# Tuning an antibody against an anti-sigma factor antagonist

The target is an anti-sigma factor antagonist from Streptomycetaceae. The site spans helices, loops and a little strand, mixing hydrophobic side chains with several arginines.

Target sequence: MFSERLQIRTTVTSRGITVVTPAGEVDHTGAPALEEVLTASGRLPCAVVDFSHTAFIDSSGITALLRANRSLRAAGGWLRLSSIPEGPLRVMRIVGLDHVIDVYPTLHAALRT

The binder is an antibody Fv, and it starts as: VH: QVQLQESGPGLVKPSETLSLTCTVSGFSFDYLHSHWVRQAPGKGLEWLGVIRDNGKTNYNTPFTSRLTISVDTSKNQFSLKLSSVTAADTAVYYCARSGNSPIYHWGQGTLVTVSS VL: EIVLTQSPDFQSVTPKEKVTITCRASQSINEFLHWYQQKPDQSPKLLIKHAYILESGIPSRFSGSGSGTDFTLTINSLEAEDAATYYCQQYYSSVWTFGQGTKLEIK

A model of the two together, with the target as the first chain:
């Protein structure tokens, strides 16, 4: 029996980059948790979201990404998006998010410097 | 979708100031950086400079003494002033907007001729 | 100033051929390079980001590679619509520069 809440896995690379992997839907229910994880203090303000397990994103999810992007940039860091399925990617492109936040086809590509 | 439109005089006399405005419309998160790029007839692209979303500017080295890029956020416009122009400044002028580094959006370009 | 030198300046090409354009930087720029296409009488268009990432909507026949000082744009099977001028652009420095351009024409 699966939980209805968004499941978020967080790992940190050897270079201190945070990799955040949301599984499920990034909507009004899940978006606040994603934003909180991306902007957590006490670590390098550089993060990659791995969307390979994300089935859906709406305006709440997009707003959370924009807020996290602003926060990480203000801290001297960055936010990158990776492995976005076709459906969520189309939503992001319609609103122009992919031109505000760098998008990579794979997690590996997003982690290169 | 973001759209950019250059406006300003197509003819400028030598020694005067070239002044152009770019009007930005469509979707924008105010995180994009605003650039001017020019292209002399039959020549390549030349980056002139940028005003970033935080108001800081960077100018290409030959233009540091002559170029001003500014923004009017209330009108969704940014502008170019290039002083003391010569025939060498005759070009198509593009306004452009970038994310962190890729230039995603380009205006249609406007020809400015410097002639007596 | 970081100078980008493209080769060749001009190439006359036949449809279906593989075309390679190079860009050499005057110093290492890591992978901080973009490629643009400019068709006649049009504004430039982004093709490839960060040396190798294809922009959305760009055909898969386009690819990019390289790092450091030597970069390559490849068109794997040229189409007639690919007749254009191609520019590399570095963003390693706070002062951005373009290569001089490579013009492709159809034979």
């Amino acid at each position: 029996m699966f939980s209805e809440r968004l499941q978020i896995r967080t790992t940190v690379t050897s270079r201190g980059i945070t990799v955040v992997t949301p599984a499920g839907e990034v909507d009004h229910t899940g978006a606040p948790a994603l934003e909180e994880v991306l902007t957590a203090s006490g670590r390098l303000p550089c993060a990659v979201v791995d969307f390979s397990h994300t089935a859906f994103i709406d305006s709440s999810g997009i707003t959370a990404l924009l807020r996290a992007n602003r926060s990480l940039r203000a801290a001297g860091g960055w936010l990158r998006l990776s492995s976005i399925p076709e459906g969520p990617l189309r939503v992001m492109r319609i609103v122009g998010l992919d031109h505000v936040i760098d998008v990579y086809p794979t997690l590996h590509a997003a982690l290169r410097t | 979708q973001v759209q950019l439109q250059e406006s300003g005089p197509g003819l400028v006399k030598p020694s005067e100031t070239l002044s152009l405005t770019c009007t930005v419309s469509g979707f924008s998160f105010d995180y994009l950086h605003s650039h001017w790029v020019r292209q002399a007839p039959g020549k390549g692209l030349e980056w002139l400079g940028v005003i970033r979303d935080n108001g800081k500017t960077n100018y290409n080295t030959p233009f540091t003494s002559r170029l001003t890029i500014s923004v009017d956020t209330s009108k969704n416009q940014f502008s170019l002033k290039l002083s003391s122009v010569t025939a060498a400044d005759t070009a198509v002028y593009y306004c452009a907007r970038s994310g962190n580094s890729p230039i995603y959006h380009w205006g249609q370009g406007t020809l400015v001729t410097v002639s007596s | 100033e970081i100078v980008l030198t493209q080769s060749p300046d001009f190439q006359s090409v036949t449809p279906k051929e593989k075309v390679t354009i190079t860009c050499r930087a005057s110093q290492s720029i890591n992978e901080f390079l973009h490629w643009y296409q400019q068709k006649p009488d049009q504004s430039p268009k982004l093709l490839i980001k960060h040396a190798y990432i294809l922009e959305s909507g760009i055909p898969s026949r386009f690819s990019g590679s390289g790092s450091g000082t030597d970069f390559t744009l490849t068109i794997n099977s040229l189409e007639a619509e690919d007749a254009a001028t191609y520019y590399c652009q570095q963003y390693y420095s706070s002062v951005w520069t373009f290569g001089q351009g490579t013009k492709l024409e159809i034979k």

Numbering runs sequentially along each chain, and binder residues are marked heavy or light. The structures and binding effects here may be plausible, but all are computed, not measured. Each design is compared with the baseline, the best design so far.

## Around target Arg73 and Arg112

Heavy His33 only grazes target Arg73. What does heavy His33 to Asp do to affinity?

Prediction: it raises it greatly, and this becomes the baseline. The aspartate forms a salt bridge with target Arg73, the likely source of the gain. Nearby, heavy Asp30 and Asp53 pick up contacts with target Arg70.

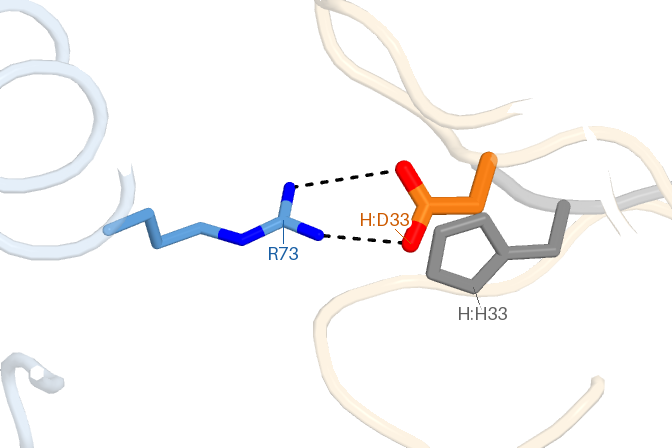
Heavy His33 to Asp beside target Arg73, with the old side chain gray, the new one orange and the target blue. These views use one predicted model apiece and draw its polar contacts as dashes; the discussion ignores those that don't recur across predictions.

Heavy Asp33 now holds that bridge, while light Tyr52 rests against target Arg112 and hydrogen-bonds to it. Suppose we swap heavy Asp33 to Asn and light Tyr52 to Asp. Is that an upgrade?

Prediction: no, more of a wash, so the baseline stays. The bridge to target Arg73 disappears and light Asp52 forms one with target Arg112. The two effects may cancel.

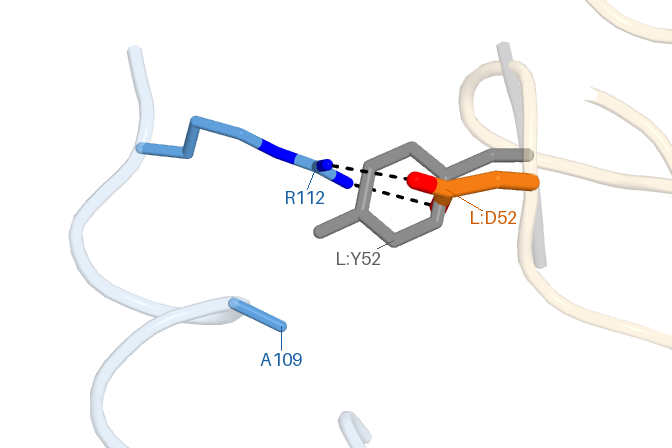
Light Tyr52 to Asp, with target Ala109 and Arg112.

Light Glu31 touches target Thr113 and forms a salt bridge with target Arg112, also the partner of light Tyr52. How does binding shift, if at all, with light Glu31 to Tyr and light Tyr52 to Asp?

Prediction: it shifts upward, and both mutations are kept. Light Asp52 takes over the bridge, light Tyr31 lies against the same arginine, and light His50 gains a backbone hydrogen bond to it. The acid and the ring seem better placed this way around, though neither earns the credit alone.

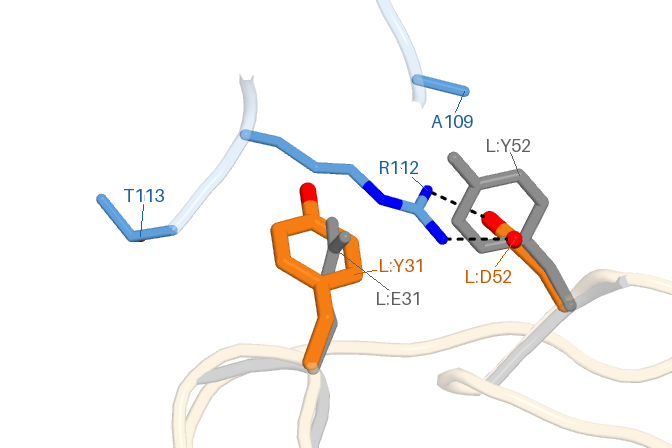
Light Glu31 to Tyr and Tyr52 to Asp, with target Ala109, Arg112 and Thr113.

## The heavy loops facing target Arg70 and Arg73

Heavy Asp30 hydrogen-bonds to target Arg70 through its backbone. What does heavy Asp30 to Gln do to affinity?

Prediction: nothing meaningful. Glutamine keeps the bond, probably because a backbone contact asks little of the side chain.

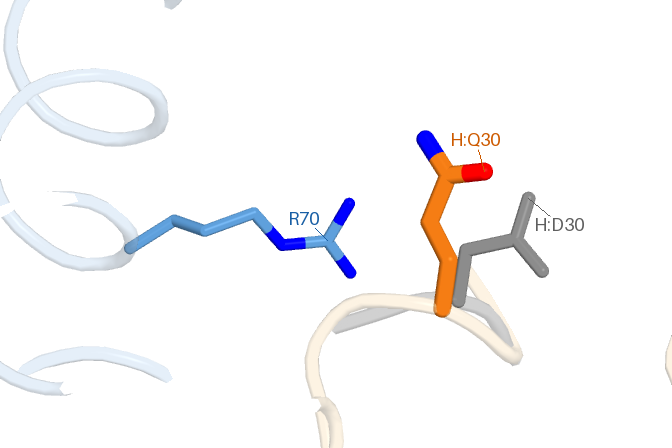
Heavy Asp30 to Gln, with target Arg70.

Heavy Arg52 sits near the like charge of target Arg73, and heavy Ser101 brushes target Asp102. Would heavy Arg52 to Asp with heavy Ser101 to Lys be an upgrade?

Prediction: no, a downgrade. The new charges look complementary, but each hardly reaches its partner and no salt bridge forms. The contacts leave the loss unexplained.

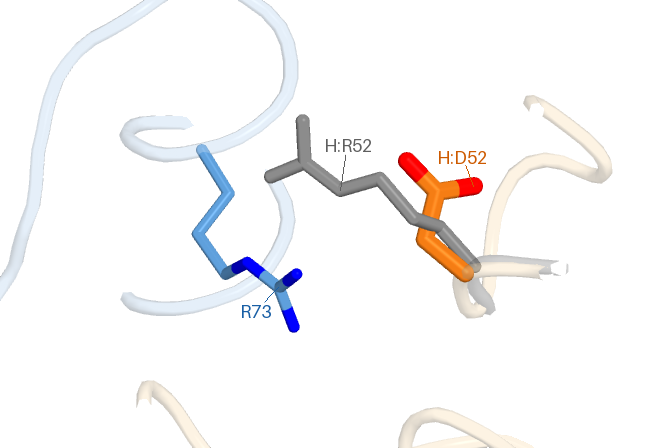
Heavy Arg52 to Asp, with target Arg73.

Back at heavy Asp30 and its backbone bond to target Arg70, how does binding shift with heavy Asp30 to Glu?

Prediction: it doesn't shift appreciably. The longer acid keeps the bond and adds a salt bridge to that arginine. The cost of ordering and desolvating a flexible side chain may offset the attraction.

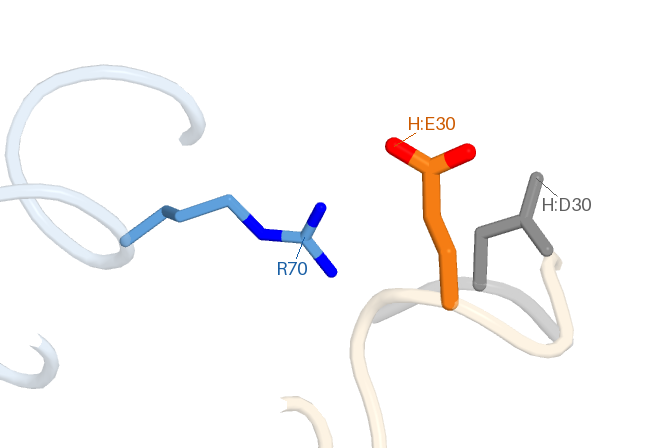
Heavy Asp30 to Glu, with target Arg70.

## Around target Asp102 and Tyr104

Light Tyr31 leans on target Arg112. Light His50 makes a backbone hydrogen bond to that arginine and sits against target Tyr104. What do light Tyr31 to Ile and light His50 to Ile do to affinity?

Prediction: they lower it sharply. Each isoleucine keeps its packing partner, but the hydrogen bond is gone. Branched side chains may fit here less well than flat rings, though either mutation could be responsible.

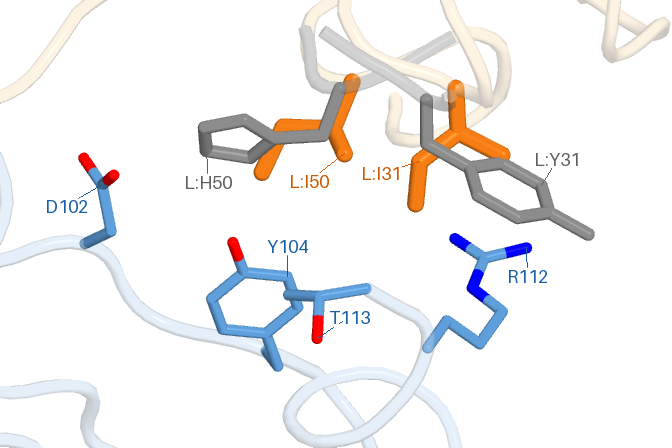
Light His50 to Ile and Tyr31 to Ile, with target Asp102, Tyr104, Arg112 and Thr113.

Heavy Asn100 hydrogen-bonds to target Arg73, while heavy Ser101 skims target Asp102. Suppose we change heavy Asn100 to Ser and heavy Ser101 to Tyr. Is that an upgrade?

Prediction: no, a large downgrade. Both new residues make only faint contact. The bond to target Arg73 goes, as do polar contacts with target Arg70, and new light-chain hydrogen bonds apparently cannot compensate.

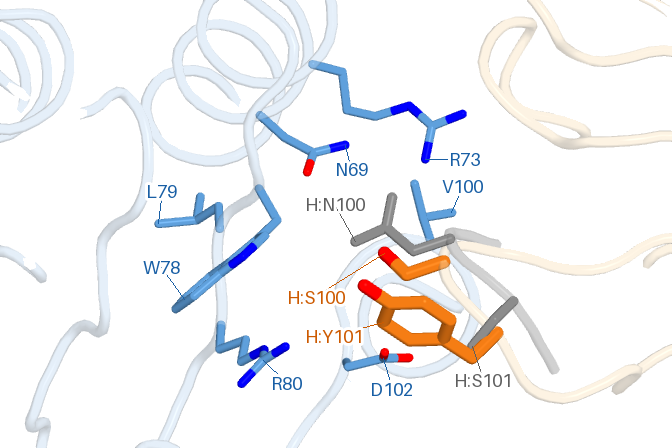
Heavy Asn100 to Ser and Ser101 to Tyr, with target residues including Arg73, Arg80, Val100 and Asp102.

## The two arginine flanks

Heavy Asp53 forms salt bridges with target Arg70 and Arg73, and light Phe32 rests on target Thr113. How does binding shift with heavy Asp53 to Ser and light Phe32 to Glu?

Prediction: it shifts upward, and both mutations join the baseline. The serine hydrogen-bonds to target Arg73, while the glutamate hardly meets the target. Heavy Phe27 gains contact with target Leu66, Gly96 and Val100, which may outweigh the lost bridges. The two mutations' contributions cannot be separated.

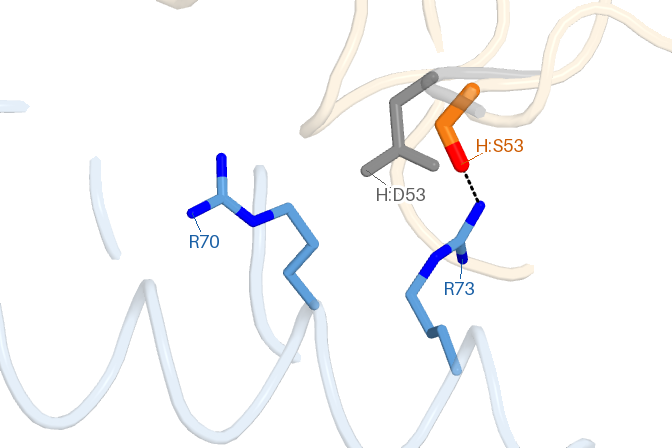
Heavy Asp53 to Ser, with target Arg70 and Arg73.

In this baseline, heavy Asp30 forms a salt bridge with target Arg70, and light Tyr31 covers target Arg112 and Thr113. What do heavy Asp30 to Gly and light Tyr31 to Glu do to affinity?

Prediction: they lower it. Glycine gives up the bridge, and the glutamate touches target Arg112 without bridging to it and loses target Thr113. Either loss could matter.

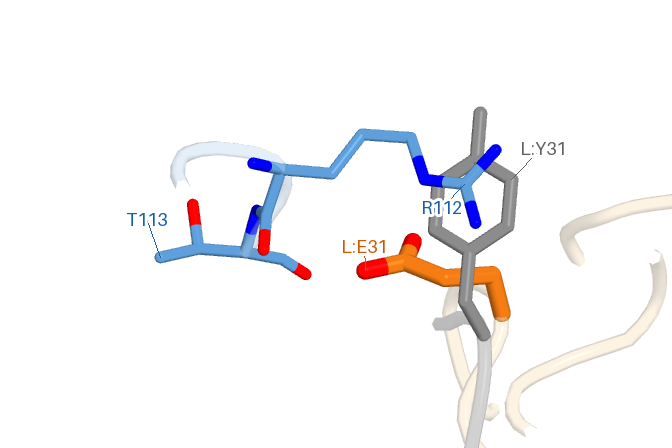
Light Tyr31 to Glu, with target Arg112 and Thr113.

## The hydrophobic patch and its rim

Heavy Tyr31 lies against target Leu66 and Arg70, while light Ser56 just reaches target Arg93. Would heavy Tyr31 to Gly with light Ser56 to Asp be an upgrade?

Prediction: no, about even. The glycine backbone hydrogen-bonds to target Arg73, and the aspartate forms a salt bridge with target Arg93. Heavy Phe29 also takes over some packing from heavy Phe27. These gains may balance the missing ring.

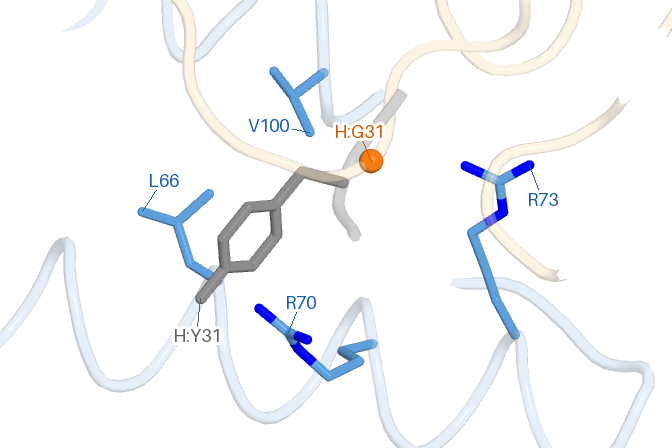
Heavy Tyr31 to Gly, with target Leu66, Arg70, Arg73 and Val100.

Heavy Phe27 nestles against target Leu66, Val95, Gly96 and Val100, and light Asp52 pairs with target Arg112. How does binding shift with heavy Phe27 to Trp and light Asp52 to Glu?

Prediction: it stays about level. Tryptophan covers most of the same patch and glutamate keeps the salt bridge, although light His50 loses its bond to target Arg112. Both mutations preserve the local chemistry, which probably explains the tie.

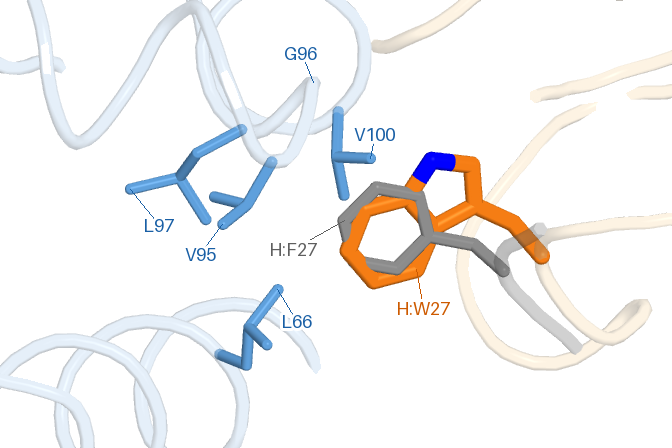
Heavy Phe27 to Trp, with target Leu66, Val95, Gly96, Leu97 and Val100.

Light Ser56 has only glancing contact with target Arg93. What does light Ser56 to Val do to affinity?

Prediction: affinity holds steady. Valine settles against the arginine, but this contact seems to be worth little.

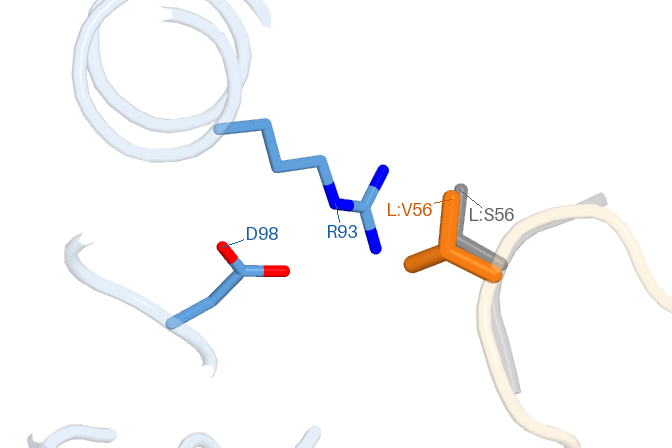
Light Ser56 to Val, with target Arg93 and Asp98.

## Target His99 and the Arg112 region

Heavy Tyr104 presses on target His99, and light Tyr31 on target Arg112 and Thr113. Suppose we swap heavy Tyr104 to Pro and light Tyr31 to Glu. Is that an upgrade?

Prediction: no, a steep downgrade. The glutamate keeps both neighbors, but proline nearly loses touch with target His99 and may distort its loop. The light mutation also appears in an earlier losing design, so the blame may be shared.

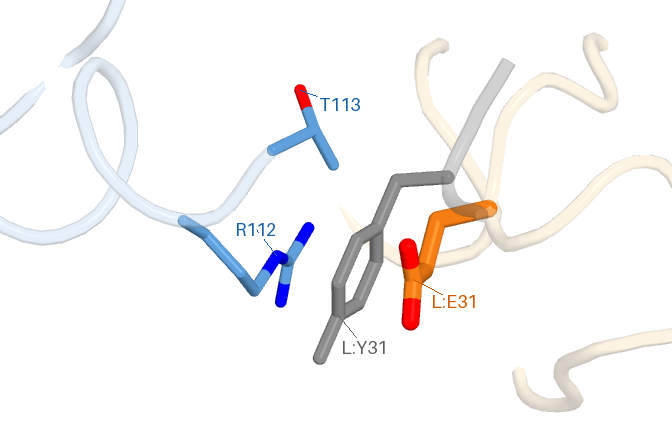
Light Tyr31 to Glu, with target Arg112 and Thr113.

Take light Tyr31 alone, still resting on target Arg112 and Thr113. How does binding shift with light Tyr31 to Lys?

Prediction: it shifts downward. Lysine loses target Thr113 and puts a positive charge against target Arg112. Repulsion probably contributes, but designs with glutamate or isoleucine here also trail, suggesting that the ring itself helps.

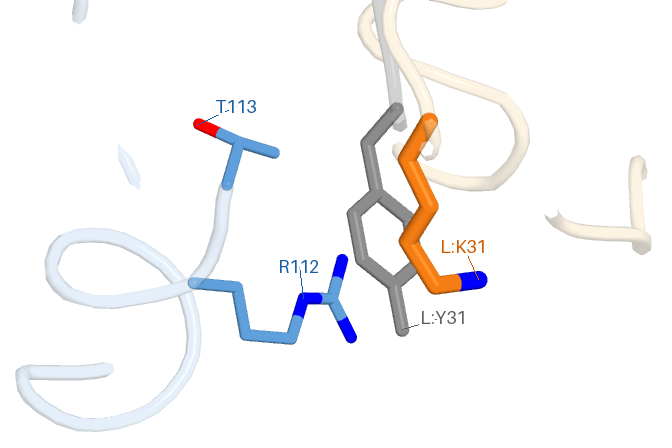
Light Tyr31 to Lys, with target Arg112 and Thr113.

Heavy Asp33 pairs with target Arg73, and heavy His105 both touches and hydrogen-bonds to target His99. What do heavy Asp33 to Glu and heavy His105 to Tyr do to affinity?

Prediction: nothing meaningful, so the baseline stands. Each replacement reproduces its predecessor's contacts, which seems enough even though heavy Asp30 loses its bridge to target Arg70.

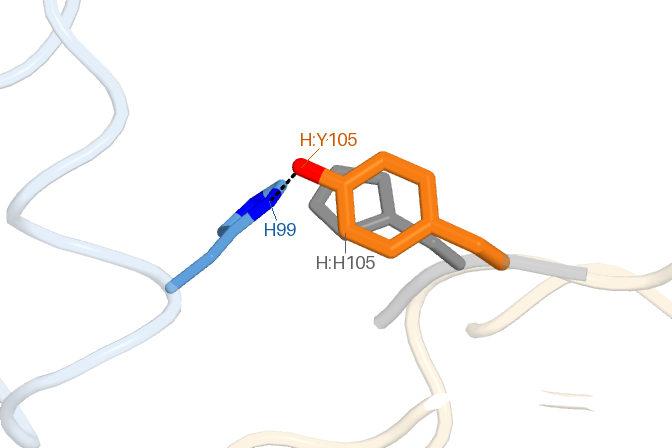
Heavy His105 to Tyr, with target His99.

## What this target wants from a binder

The best design carries heavy His33 to Asp and Asp53 to Ser, plus light Glu31 to Tyr, Phe32 to Glu and Tyr52 to Asp. It is predicted to bind far better than the start, with a confidently modelled interface.

Its sequence: VH: QVQLQESGPGLVKPSETLSLTCTVSGFSFDYLDSHWVRQAPGKGLEWLGVIRSNGKTNYNTPFTSRLTISVDTSKNQFSLKLSSVTAADTAVYYCARSGNSPIYHWGQGTLVTVSS VL: EIVLTQSPDFQSVTPKEKVTITCRASQSINYELHWYQQKPDQSPKLLIKHADILESGIPSRFSGSGSGTDFTLTINSLEAEDAATYYCQQYYSSVWTFGQGTKLEIK

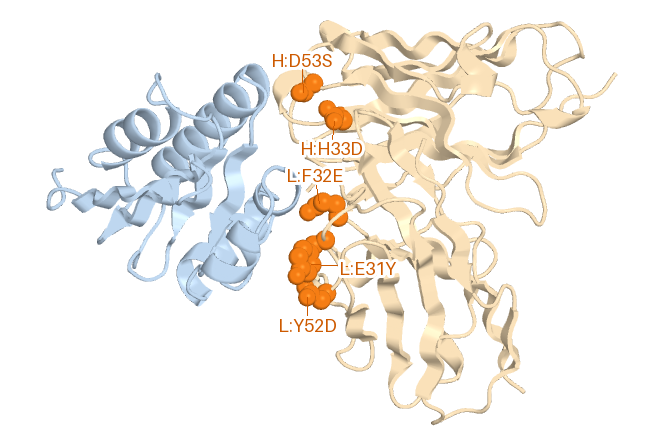
The final complex, with the target pale blue, the binder pale orange and side chains that differ from the start as orange spheres.

The predictions favor well-placed acids facing the target's arginines. The clearest case is heavy position 33, opposite target Arg73. At target Arg112, they favor an acid at light 52 together with tyrosine at light 31.

Elsewhere, rings carry much of the modelled interface: heavy 27 on the patch around target Leu66 and Val100, heavy 104 and 105 on target His99, and light His50 on target Tyr104. Heavy Asn100 adds hydrogen bonds to target Arg73 and Asp102. Heavy Ser53 and light Glu32 are supported only as a pair, while light 56 appears tolerant and heavy 30 accepts glutamine or glutamate.

The predictions argue against lysine at light 31. On the less direct evidence of paired mutations, they also discourage replacing light His50, heavy Asn100 or heavy Tyr104. Charge matching alone is a poor guide, since an extra salt bridge can leave predicted affinity unchanged and a design can improve while giving some up.